Interviewer: The target is a ubiquinone-binding protein from Gammaproteobacteria: MAVIERSALVLHSARQMFDLVNDVIHYPSFLPWCDGVEIHSQSEEEVVASLNINKGGVKQRFTTCNQLIEGHRIEMRLVDGPFSSLSGAWGFKALNETACKVSLDLHFEVSGSLTNIAVGKVFQQVANAMVDAFVKRAGEVYGA

The starting minibinder has 69 residues: NPYREETMRILKKYFKDPEIERLADKVIKKKPEAAKLVYLIAKLPVEEGQYDSKDYRETFLKVLKTLLQ

Predicted structure:
Amino acid sequence: MAVIERSALVLHSARQMFDLVNDVIHYPSFLPWCDGVEIHSQSEEEVVASLNINKGGVKQRFTTCNQLIEGHRIEMRLVDGPFSSLSGAWGFKALNETACKVSLDLHFEVSGSLTNIAVGKVFQQVANAMVDAFVKRAGEVYGA
Amino acid sequence: NPYREETMRILKKYFKDPEIERLADKVIKKKPEAAKLVYLIAKLPVEEGQYDSKDYRETFLKVLKTLLQ
Repeated sequence: MAVIERSALVLHSARQMFDLVNDVIHYPSFLPWCDGVEIHSQSEEEVVASLNINKGGVKQRFTTCNQLIEGHRIEMRLVDGPFSSLSGAWGFKALNETACKVSLDLHFEVSGSLTNIAVGKVFQQVANAMVDAFVKRAGEVYGA
Repeated sequence: NPYREETMRILKKYFKDPEIERLADKVIKKKPEAAKLVYLIAKLPVEEGQYDSKDYRETFLKVLKTLLQ
């Protein structure tokens, strides 16, 4: 069982950060490890999307079902991918109208094959860097 | 500033980090309009019972440095 628990304080609203993280179609434009996104369904309450990850020549594709609590939380569960399990959540806790705490909690497992071990290590690197990547992106999109 | 005294009390009691204390005090003095935000940031982990997180300390420092720019 691998665990990612990361957080950051940002000088952007909880709604801004929720919208940024939920805008999965734009991930390839600013996440260098993301080759593509396919949205299978999308509503105000749920997004089902596949992400193509490519880092260091290690390619993987996984699909999640994301349950949305608008402006507050995105709960993710695995639909398909190289993991035996994956679940987690983004949290967006407002401090005031212009600042929030962004958090990511992920739990995942891979099977013990050499290929899946490499996939797991790459995913852990990517997941550990995601909060910082969105903090940086927020400055680019919502900027001073 | 009504938030300064309580903020510094929280930081000294729970964070015990001289750099956070120094930068928070500097932000409050230089940008009094941000004093309530600094207070809320300091208070949040005490309310959650998670005030000794390395991640939270690092991100708090980054925010304080940003507010000083």

Where do they meet?

Designer: The binder's helices 3 and 4 lie across the target's strands. Helix 3 mainly covers target K93, L95, A99 and K101, while helix 4 follows target R6 through L9 to the loop residue L11. All structures and binding effects here come from computation, not measurement.

Interviewer: Call the best design so far the template. What does the binder edit V63P do?

Designer: Computed binding goes down sharply. Binder V63 rests against target L9, and the mutant has no reliable placement. Proline probably disrupts helix 4.

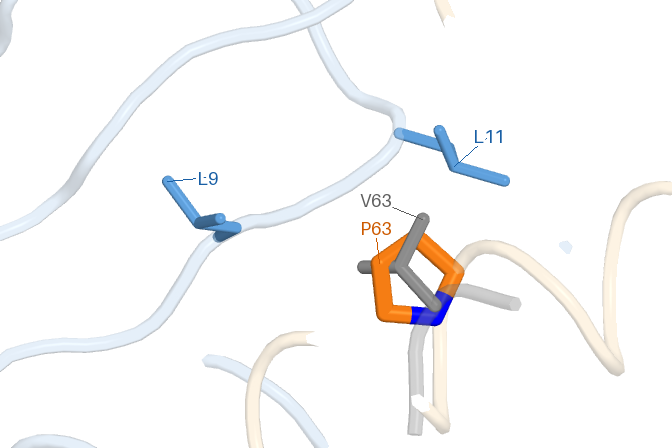
V63P, with the old side chain gray, the new one orange, and target L9 and L11 blue. In every panel, a dashed line is a polar contact in that particular model; the text counts only contacts that most of the models share.

Interviewer: And Q50M/L67E?

Designer: It comes out far behind in the prediction, with no dependable pose. Binder Q50, in a loop, only grazes target K101, whereas binder L67 meets target L11. A charge beside that leucine may be costly, but neither edit is isolated.

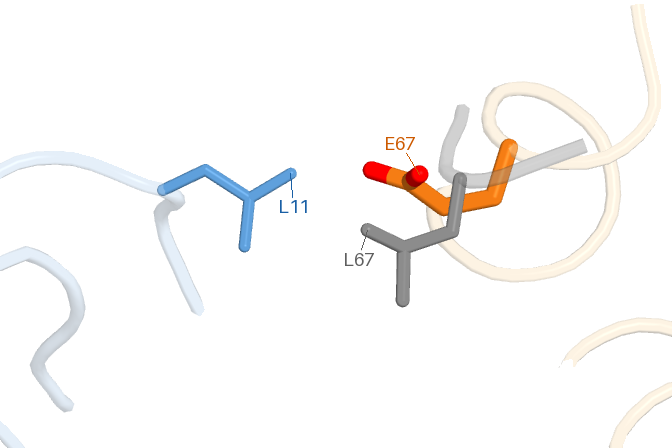
L67E near target L11, with the mutant overlaid on the template's pose.

Interviewer: What about Y56N/V63S?

Designer: The modelled interface deteriorates badly, and the placement becomes uncertain. Both original side chains touch target L9, with the tyrosine also reaching target K101. Smaller polar replacements plausibly strip away hydrophobic cover.

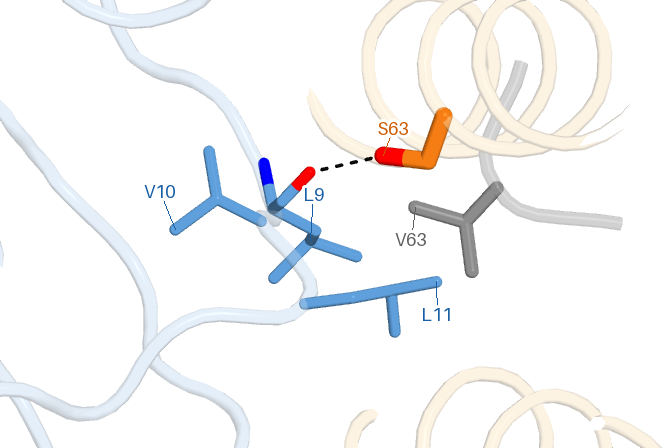
V63S with target L9, V10 and L11.

Interviewer: How does D55P fare?

Designer: Computed binding drops steeply. Binder D55, in helix 4, forms a salt bridge with target R6 and a hydrogen bond to the backbone of target S7. Proline's side chain can make neither, which may explain why no clear pose emerges.

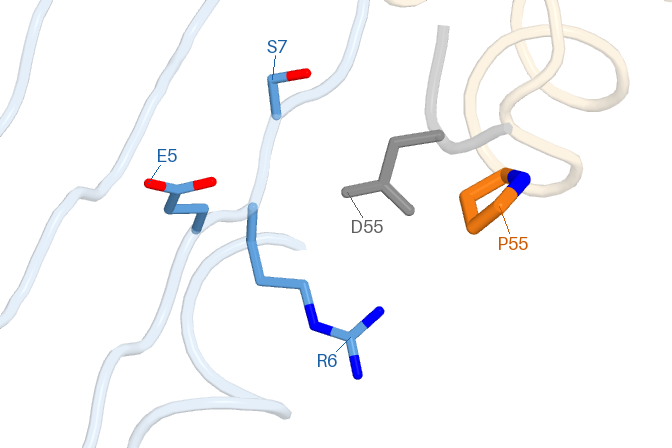
D55P beside target E5, R6 and S7.

Interviewer: And D55E?

Designer: This mutant falls far behind in the prediction, without a settled pose. Glutamate keeps the charge that pairs with target R6, so its extra length may fit poorly in this particular template.

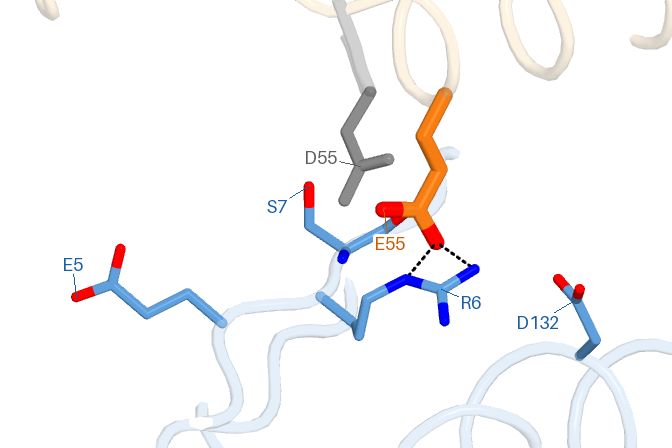
D55E with target E5, R6, S7 and D132.

Interviewer: What happens with L40Y/L44K?

Designer: The modelled interface deteriorates severely, leaving no trustworthy arrangement. On helix 3, binder L40 touches target L95, and binder L44 lies against target K93 and K101. The new lysine could repel those two, or the tyrosine could crowd its neighbours.

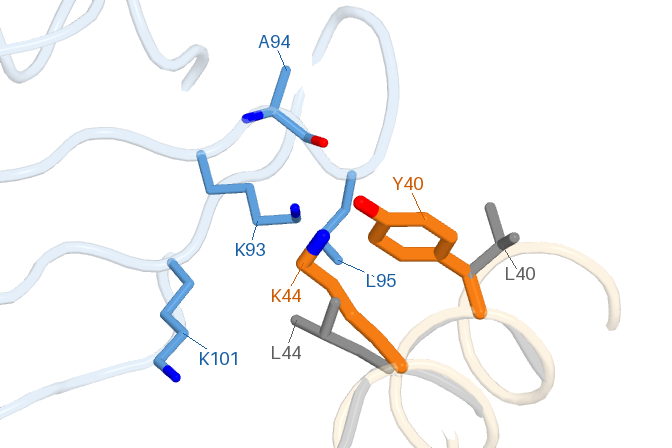
L40Y/L44K superimposed on the template's pose, with target K93, A94, L95 and K101.

Interviewer: And L44W alone?

Designer: Computed binding goes far down, and the binder cannot be placed with confidence. Leucine fits against target K93 and K101, where tryptophan may be too bulky.

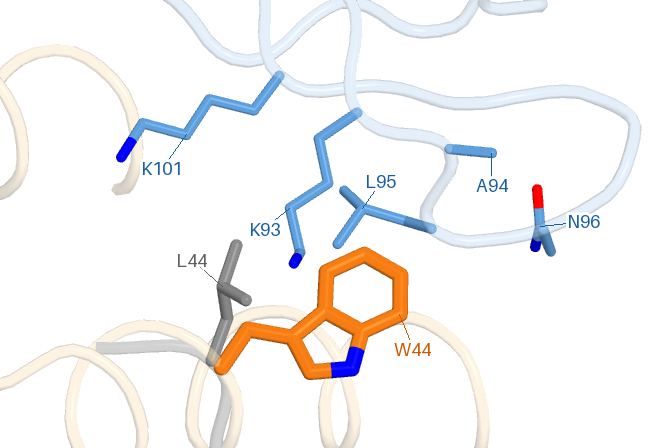
L44W laid onto the template's pose, near target K93, L95 and K101.

Interviewer: What does T59S do?

Designer: The modelled interface improves greatly, making this the template. Like threonine, the serine in helix 4 contacts target A8 and L9 and hydrogen-bonds to the latter's backbone. Those unchanged contacts don't explain the gain, though losing a methyl group might ease the fit.

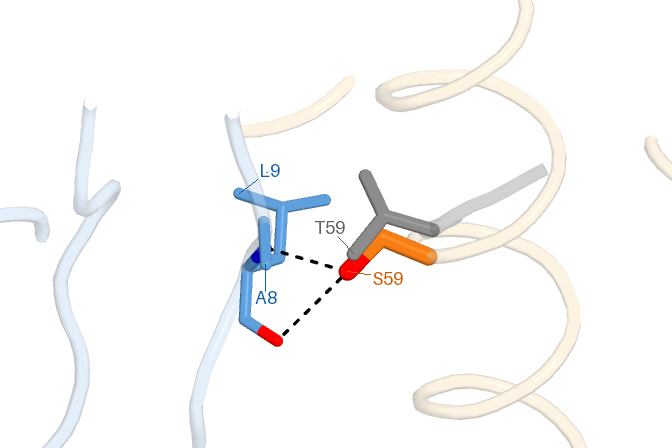
T59S against target A8 and L9.

Interviewer: How about S53N/V63I?

Designer: It lands far behind in the prediction. Binder loop position 53 loses a faint contact with target S7. Isoleucine keeps valine's contacts with target L9 and L11 and adds V10. Binder Y56 gains a hydrogen bond to target K101, but binder F60 leaves target L9. The added bulk may shift helix 4, though either edit could be responsible.

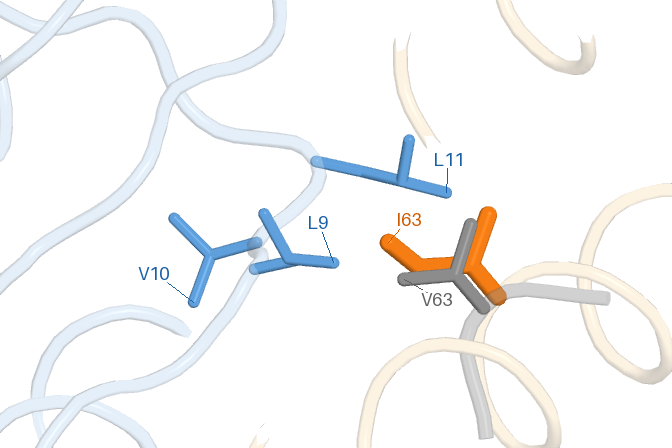
V63I alongside target L9, V10 and L11.

Interviewer: And I41V/D55E?

Designer: Computed binding goes down heavily. Valine still touches target L9, and glutamate preserves the links to target R6 and S7. Elsewhere, binder L40, S59 and F60 lose touch with target L95, A8 and L9, respectively. The pair seems to disturb the wider fit.

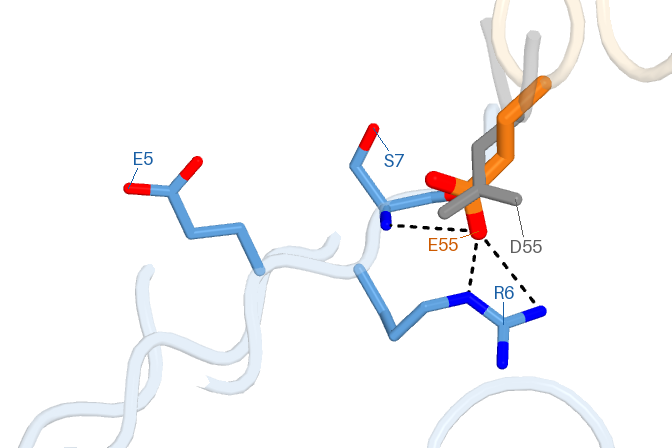
D55E near target E5, R6 and S7.

Interviewer: What comes of L40N/P45G?

Designer: It comes out far ahead in the prediction and becomes the template, retaining T59S. Where leucine leaned on target L95, asparagine hydrogen-bonds to that residue's backbone. Binder I41 switches from target L9 to L95, binder L44 joins it there, and binder L67 picks up target L11. Binder position 45 has no lasting contact either way, but removing proline might let helix 3 settle differently. The credit belongs to the pair.

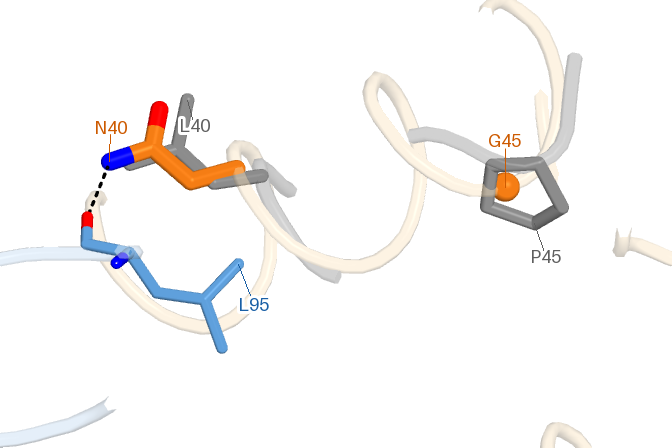
L40N/P45G with target L95.

Interviewer: And I41Y?

Designer: The modelled interface deteriorates greatly. Tyrosine keeps contact with target L95, adds L9 and hydrogen-bonds to the backbone of target V10. However, binder L37 loses target L95, and binder Y56 loses target K101. The large ring apparently gains contacts at its neighbours' expense.

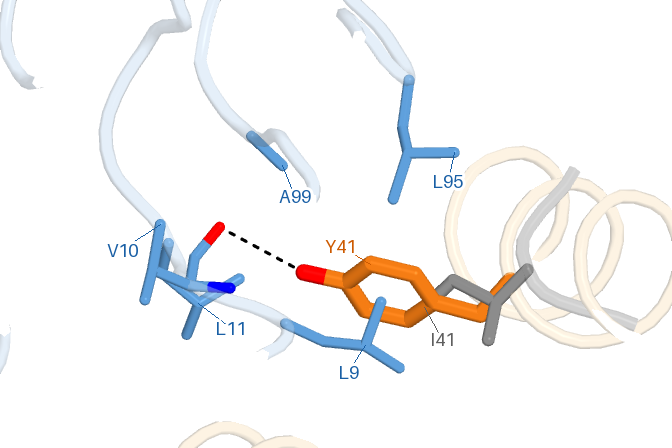
I41Y among target L9, V10, L11, L95 and A99.

Interviewer: What does D55E do on this template?

Designer: Computed binding is essentially unchanged, so the template keeps aspartate. Glutamate holds the same links to target R6 and S7 and adds a hydrogen bond to that serine, while binder L44, S59 and F60 lose some packing. Since this edit is so costly in the starting design, its effect appears to depend on the surrounding sequence.

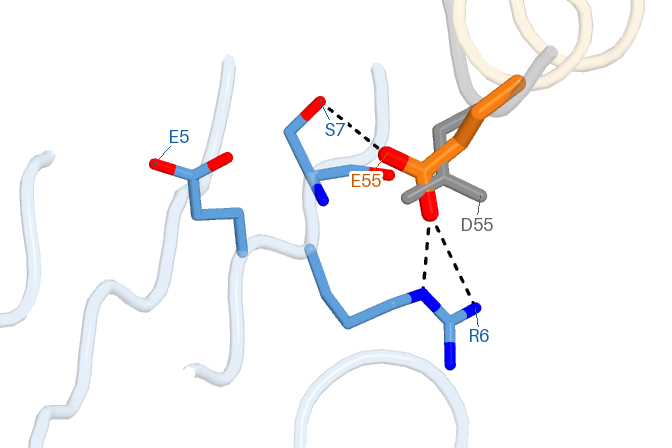
D55E facing target E5, R6 and S7.

Interviewer: How does F60V/L67Y compare?

Designer: It comes out behind in the prediction. The smaller valine only brushes target L9, although binder I41 now reaches that residue. Tyrosine maintains contact with target L11, but binder V63 loses it. Poorer coverage of these leucines by helix 4 may be the cost.

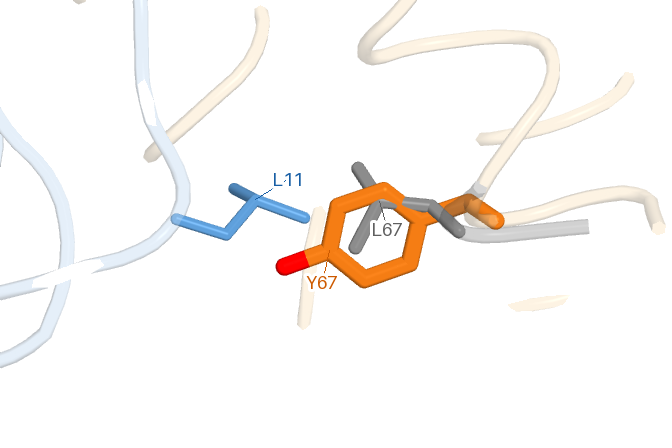
L67Y beside target L11.

Interviewer: And D55T/L67A?

Designer: Computed binding falls sharply. Threonine gives up the salt bridge to target R6 and the backbone hydrogen bond to target S7, while alanine no longer reaches target L11. Binder S59 and F60 also lose packing, suggesting that helix 4 loosens along its length.

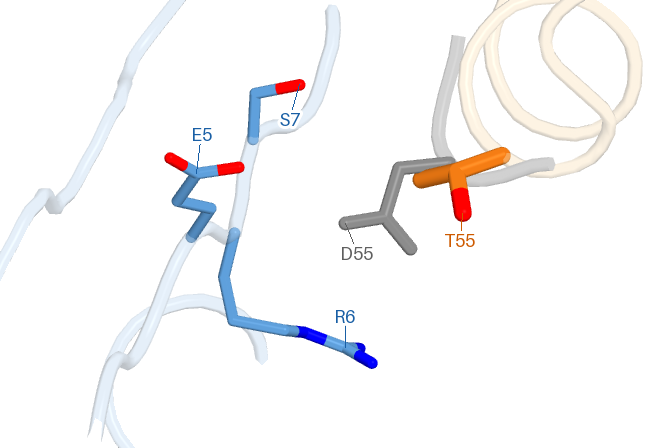
D55T with target E5, R6 and S7.

Interviewer: What about Q50S/D55T?

Designer: The modelled interface deteriorates. Binder position 50 stays marginal, skimming target K101, and threonine again loses the bonds to target R6 and S7. Binder I41 gains target L9 as binder F60 loses it, and binder E48 adds a salt bridge to target K93. The milder decline hints that L67A hurts the previous mutant, though Q50S could be compensating here.

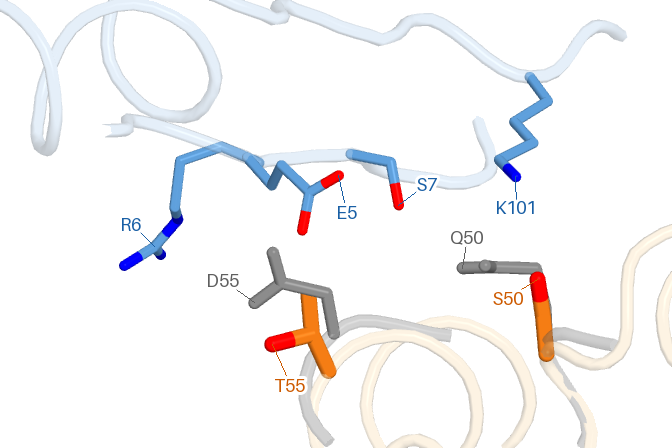
Q50S/D55T near target E5, R6, S7 and K101.

Interviewer: Which design is best overall?

Designer: L40N/P45G/T59S, which is far ahead of the start in the prediction and has a confidently modelled interface: NPYREETMRILKKYFKDPEIERLADKVIKKKPEAAKLVYNIAKLGVEEGQYDSKDYRESFLKVLKTLLQ

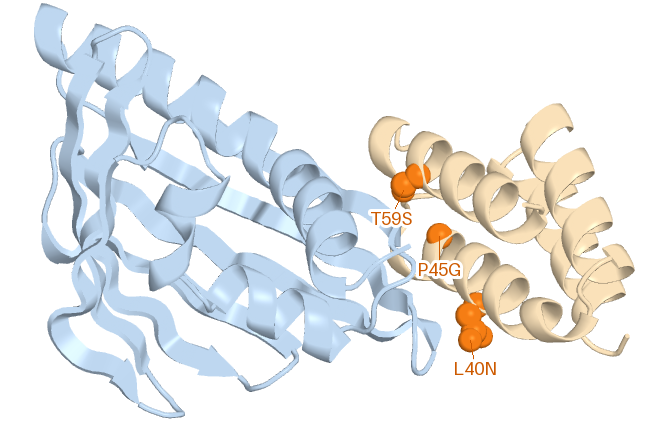
The final complex, with the target pale blue, the binder pale orange and side chains that differ from the start as orange spheres.

Interviewer: What does this target want from a binder?

Designer: The predictions favor hydrophobic cover for its leucines, along with compact polar side chains that reach its backbone. Binder L37, I41 and L44 surround target L95, while binder Y56, F60, V63, T66 and L67 cover target L9 and L11. Binder N40, D55 and S59 supply the backbone hydrogen bonds, with G45 accompanying N40. Acidic side chains at binder positions 48 and 55 pair with target K101 and R6, and aspartate is the more dependable choice at 55.

They disfavor proline at binder positions 55 and 63, and large aromatics at 41 and 44. Combined edits also argue against removing the charge at 55, or making helix 4's hydrophobic face smaller or more polar. An added contact is a poor guide on its own, so check what the rest of the interface gives up for it.